# Nanobody mutants against a Francisella DUF4440 domain-containing protein

Target sequence: MTFLSQTLLDLEKSLLSSKTRFDYKYMSEILTNDFREFGKSGKAYTKQDILQSLLSPIKINLEIINNSFKVNLLEEHIILVTYMTINKYNNQKHNRSSIWVGLNNKWKIKFHQGTTIEG

Starting nanobody, numbered sequentially along the chain: EVQLVESGGGTVQPGGSLRLSCEVSGTISGINIFGWDRQAPGKQRELVATILSADFTNYADSVKGRFAISRDKDKNTVYLEMNNLKPEDTAVYYCDVLWRPRGTYEANESWGQGTQVTVSS

All structures and mutational effects were computed predictions, and none was measured in the laboratory.

## The CDR loops around target L73

The CDR1 mutant N32R was predicted to bind more weakly than the starting nanobody, which remained the baseline. Binder N32 had only grazed target L73, and the arginine found no stable partner. So small a change in contacts did not explain the decline.

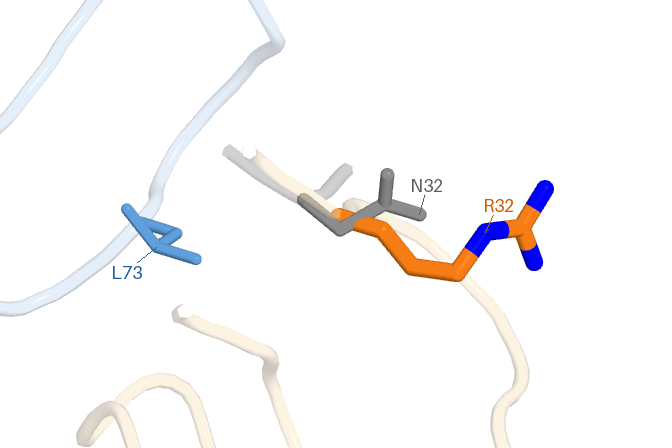
Binder mutation N32R near target L73, with the old side chain in gray, the new one in orange and the target in blue. Here and below, any dashes link polar atoms that lie close in one sampled model; the text counts only contacts that most of the models share.

For Y105S in CDR3, the computed verdict was steady binding. Binder Y105 had rested against target L74 and formed a main-chain hydrogen bond with L73, both in a target strand. Serine kept that bond and exchanged the L74 contact for a hydrogen bond to target N72, while binder E109 lost its bond to the target M1 backbone. Gains and losses may have cancelled, and the mutation was not kept.

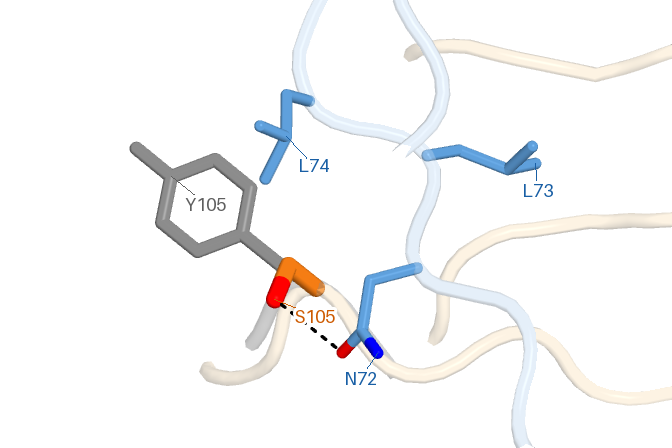
Binder mutation Y105S beside target N72, L73 and L74.

When L52A/Y105T was applied, predicted binding rose, and this mutant became the baseline. In CDR2, alanine gave up the leucine's contacts with target H77 and W107 and only brushed E76. In CDR3, threonine preserved the main-chain bond to target L73 and both hydrogen-bonded to N72 and lay against L74, as suits a side chain bearing a hydroxyl and a methyl group. Elsewhere, binder I33 reached target W107, binder L47 reached target T7, and binder D96 bonded to the target F3 backbone, although binder E109 again lost its bond to target M1. Neither mutation was tested alone, so the gain belonged to the pair.

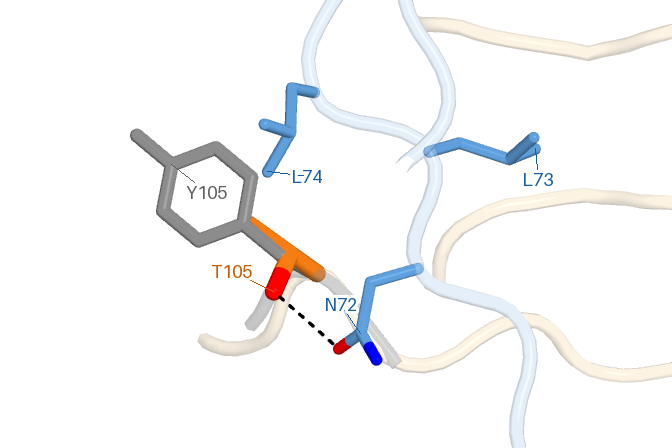
Binder mutation Y105T beside target N72, L73 and L74.

The CDR3 mutant E106K was expected to bind less well than the new baseline and was set aside. Binder E106 had formed a salt bridge with target K70 and a backbone hydrogen bond to N72, whereas lysine merely skimmed target V71 and N72. Binder F56 and T57 also lost their hold on target N105. Reversing a charge that was engaged in a salt bridge probably contributed to the loss.

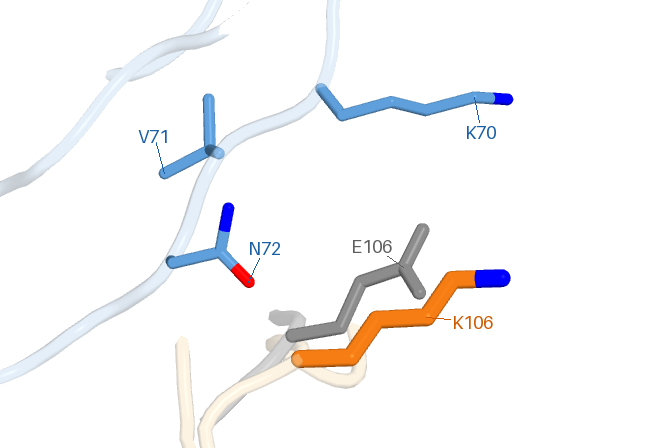
Binder mutation E106K with target K70, V71 and N72.

## Target E76 and the neighboring strand

For S53R in CDR2, the modelled verdict was poorer binding, and the baseline stood. The serine's hydrogen bond to target H77 gave way to simple contact between arginine and target E76, with no salt bridge despite the opposite charges. Several other contacts shifted, including the loss of packing between binder R100 and target L73. A small polar residue may have fitted this site better.

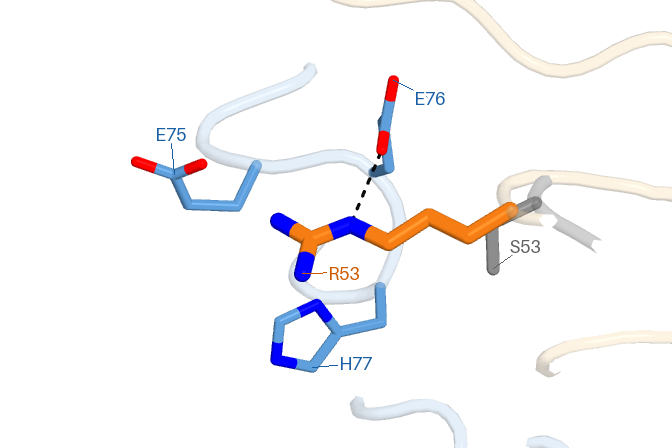
Binder mutation S53R with target E75, E76 and H77.

With I33F/A107S, predicted binding fell sharply, and both mutations were dropped. In CDR1, phenylalanine kept the isoleucine's contact with target W107 and added L4, L73 and E76. In CDR3, A107 had nestled against target V71 and L73 and paired with the V71 main chain, whereas serine instead hydrogen-bonded to the L73 backbone. Lost strand pairing, crowding by the aromatic ring, or both could have been responsible.

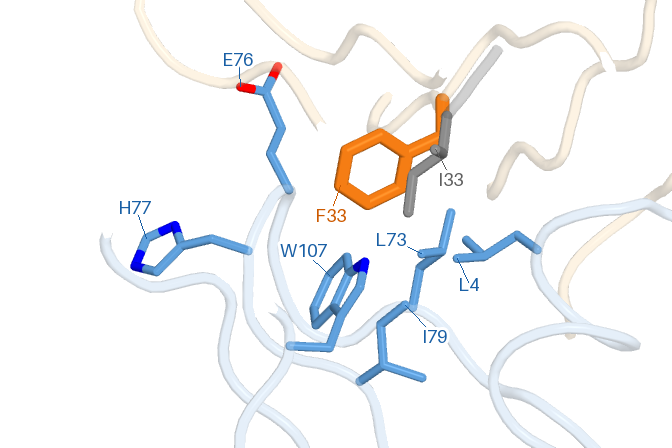
Binder mutation I33F among target L4, L73, E76, H77, I79 and W107.

The CDR2 mutant F56S was predicted to bind more strongly and replaced the baseline. Binder F56 had spread across target H77, G102, N105, K106 and W107, while serine made only glancing contact with E76 and H77. Other interactions also disappeared, including the backbone bond from binder T57 to target N105. However, binder A52 now sat against target E76, and binder S53 gained backbone and side-chain hydrogen bonds to it. Removing the ring apparently let CDR2 settle onto this acidic loop residue.

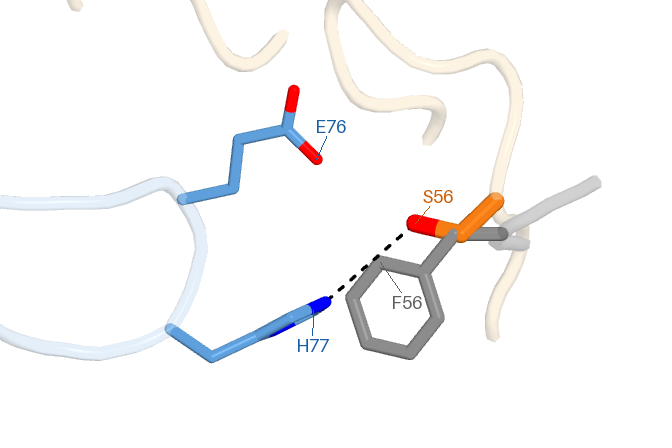
Binder mutation F56S near target E76 and H77, with the old binder superimposed on the new pose.

For S53H/R100I, the computed verdict was much poorer binding, and the pair was discarded. Binder S53 had hydrogen-bonded to target E76, and R100 in CDR3 to the backbone of target L73 and L74. The mutant could not be placed reliably on the target, so its contacts were unknown. An isoleucine side chain cannot donate hydrogen bonds, which offered one possible cause, but the histidine may also have mattered.

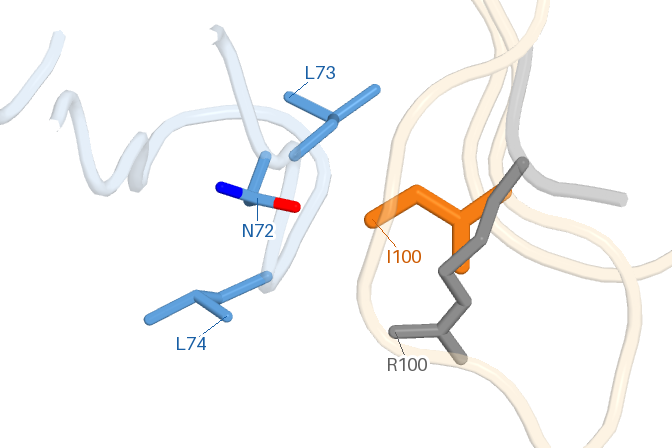
Binder mutation R100I with target N72, L73 and L74.

When N32R was introduced into the baseline carrying L52A/F56S/Y105T, predicted binding dropped steeply, and the mutation was again rejected. As before, a faint contact with target L73 vanished and arginine made no lasting replacement. New contacts from binder I33 to target L4 and from binder N58 to the target N105 backbone left the penalty unexplained.

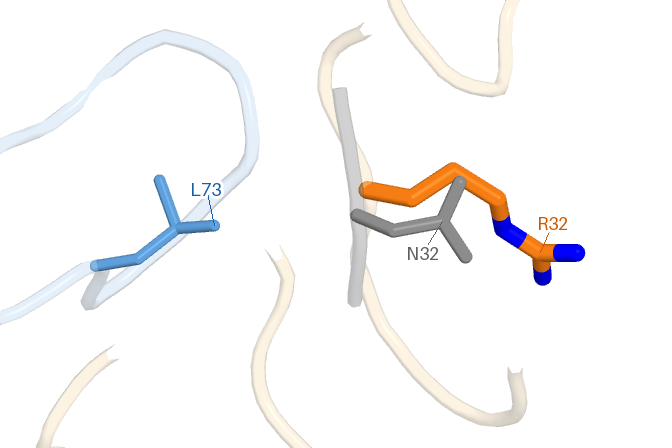
Binder mutation N32R near target L73.

The I33V/E106D mutant was expected to bind far more weakly than the baseline and was not retained. Valine sat more firmly against target L4 and L73 than isoleucine had. Aspartate kept the negative charge but lost the salt bridge to target K70 and the backbone bond to N72, while binder T105 exchanged its side-chain bond to N72 for a backbone one. The shorter acid may have lacked the necessary reach, although its effect was not separated from the valine's.

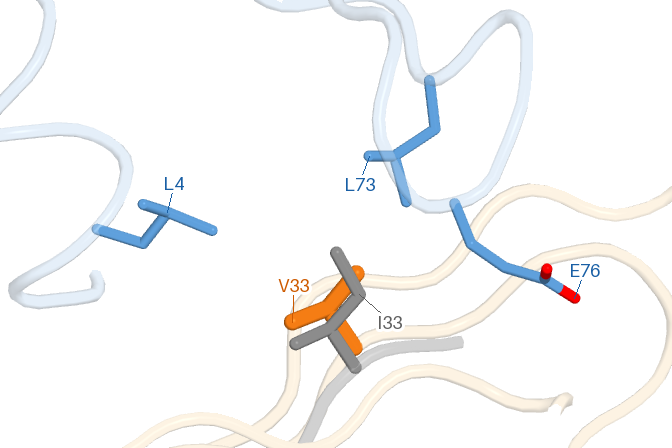
Binder mutation I33V with target L4, L73 and E76.

For S53R, now in the presence of F56S, the modelled verdict was again weaker binding, leaving the baseline unchanged. Arginine kept the backbone bond to target E76 and replaced the serine's side-chain hydrogen bond with a salt bridge, but neighboring binder A54 lost its own backbone bond to E76. Charge complementarity seemingly did not make up for fitting a long side chain into this loop.

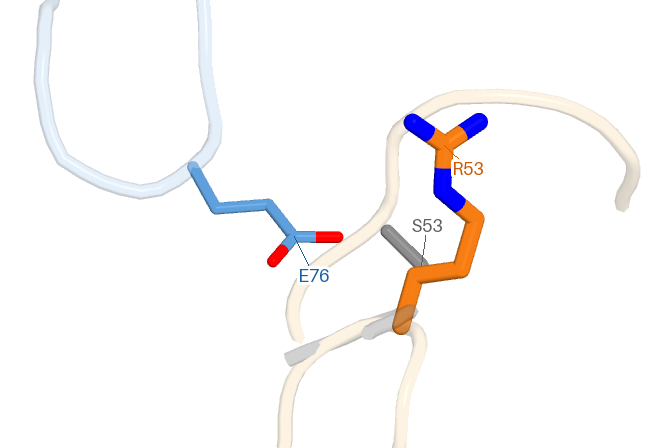
Binder mutation S53R beside target E76.

## CDR1, the target N105 loop and the N-terminal helix

With F34Y in CDR1, predicted binding decreased greatly, so phenylalanine stayed. Neither residue made persistent contact with the target, and the interface gave no explanation. The added hydroxyl might have disturbed the nanobody's own packing.

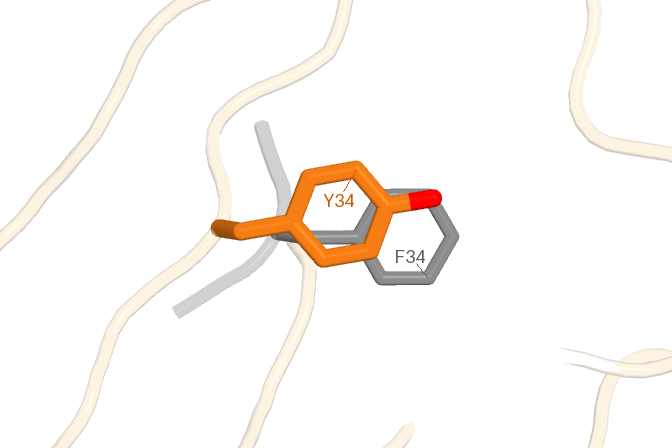
Binder mutation F34Y, with no target residue close enough to be drawn.

The CDR2 mutant N58L was predicted to bind less tightly than the baseline and was not adopted. Leucine retained the asparagine's contact with target N105 and added W107, while binder I33 gained contact with target L4. The additional hydrophobic contact brought no net benefit, perhaps because an amide better suited this polar target loop.

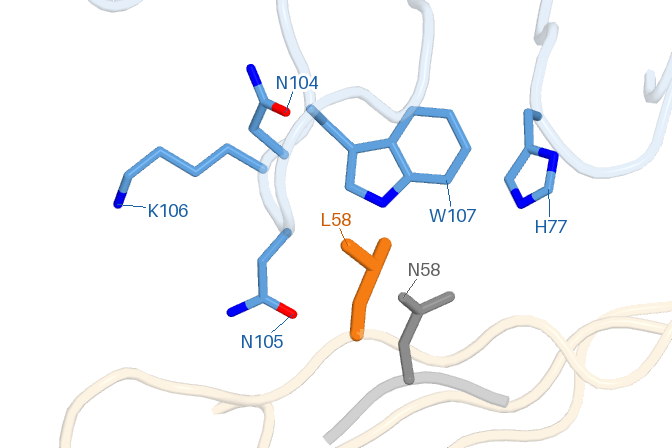
Binder mutation N58L with target H77, N104, N105, K106 and W107.

For I31V/L98M, the computed verdict was improved binding, and both mutations entered the baseline. In CDR1, valine preserved the isoleucine's contacts with target L73, E75 and E76. In CDR3, methionine kept the leucine's contacts with target L4, V71 and L73 and extended to S5. Its longer, flexible side chain may have fitted better between the target's helix and strand, but a contribution from valine could not be excluded.

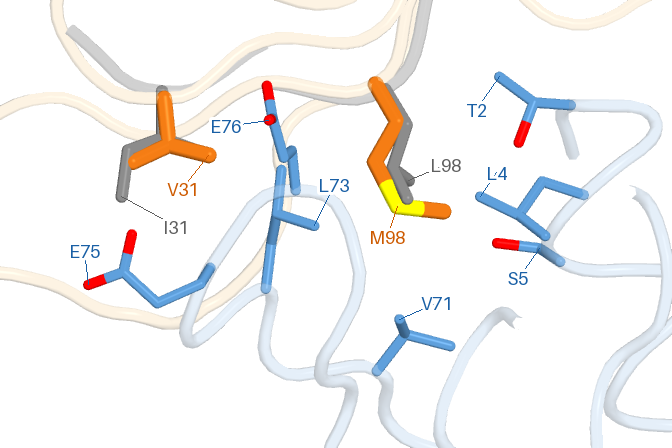
Binder mutations I31V/L98M with target T2, L4, S5, V71, L73, E75 and E76.

When N58T was applied, predicted binding fell markedly, and asparagine was kept. Threonine contacted target K106 and W107 as well as N105. Elsewhere, binder I33 shifted from target E76 to L4 and L73, binder A107 lost its packing against target V71, and binder E109 lost a hydrogen bond to target T2. These scattered changes suggested that the binder had shifted at the expense of CDR3.

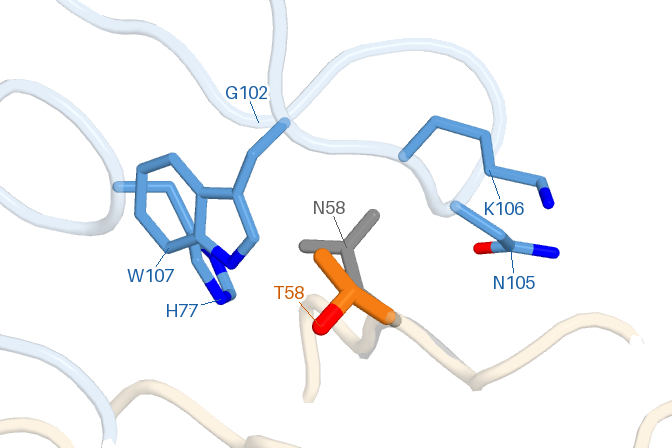
Binder mutation N58T with target H77, G102, N105, K106 and W107, with the old binder superimposed on the new pose.

The V31K/E106K mutant was expected to bind about as well as the baseline and was not carried forward. Binder K31 formed a salt bridge with target E75 and stayed against E76, but lost the valine's contact with L73. Binder K106 kept the backbone bond to target N72. In this baseline E106 no longer formed a salt bridge with target K70, so charge reversal may have cost less than before. Alternatively, the new salt bridge may have offset a penalty.

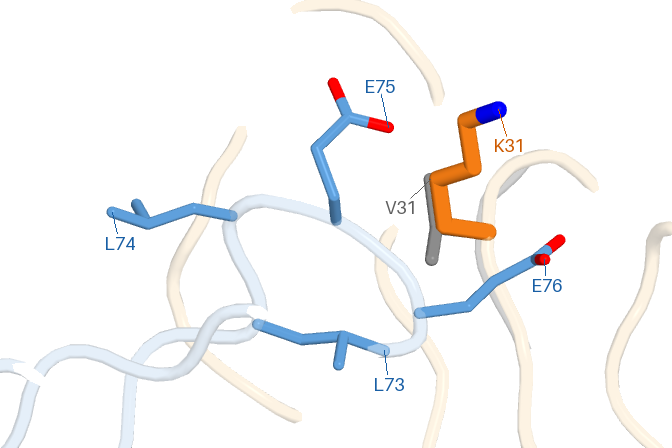
Binder mutation V31K with target L73, L74, E75 and E76.

## The interface as a whole

The best design carried I31V/L52A/F56S/L98M/Y105T. It was predicted to bind far better than the starting nanobody, and its interface was modelled with confidence.

Final nanobody sequence: EVQLVESGGGTVQPGGSLRLSCEVSGTISGVNIFGWDRQAPGKQRELVATIASADSTNYADSVKGRFAISRDKDKNTVYLEMNNLKPEDTAVYYCDVMWRPRGTTEANESWGQGTQVTVSS

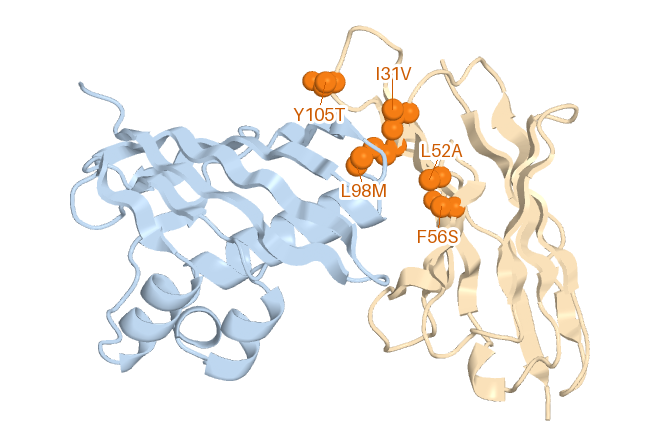
The final complex, with the target in pale blue, the binder in pale orange and side chains that differ from the start as orange spheres.

The predictions favored a CDR3 that paired with the target strand from V71 to L74 through the main chain of binder residues 105–107. The best design had a small hydroxyl-bearing residue at 105, glutamate at 106, alanine at 107, and an arginine at 100 that bonded to the target backbone. Hydrophobic binder residues V31 and M98 covered target L73, with M98 also reaching the helix at L4 and S5. Binder D37, R45 and L47 surrounded target F3, while binder D96, E109 and W111 held the target's N terminus, although none of these positions was varied.

In CDR2, the predictions favored small side chains at binder positions 52, 53 and 56 near target E76, and asparagine at 58 beside target N105. They disfavored arginine at binder positions 32 and 53, tyrosine at 34, leucine or threonine at 58, and mutants that lost the CDR3 backbone bonds to the target strand. Additional contacts or a new salt bridge did not by themselves signal stronger predicted binding.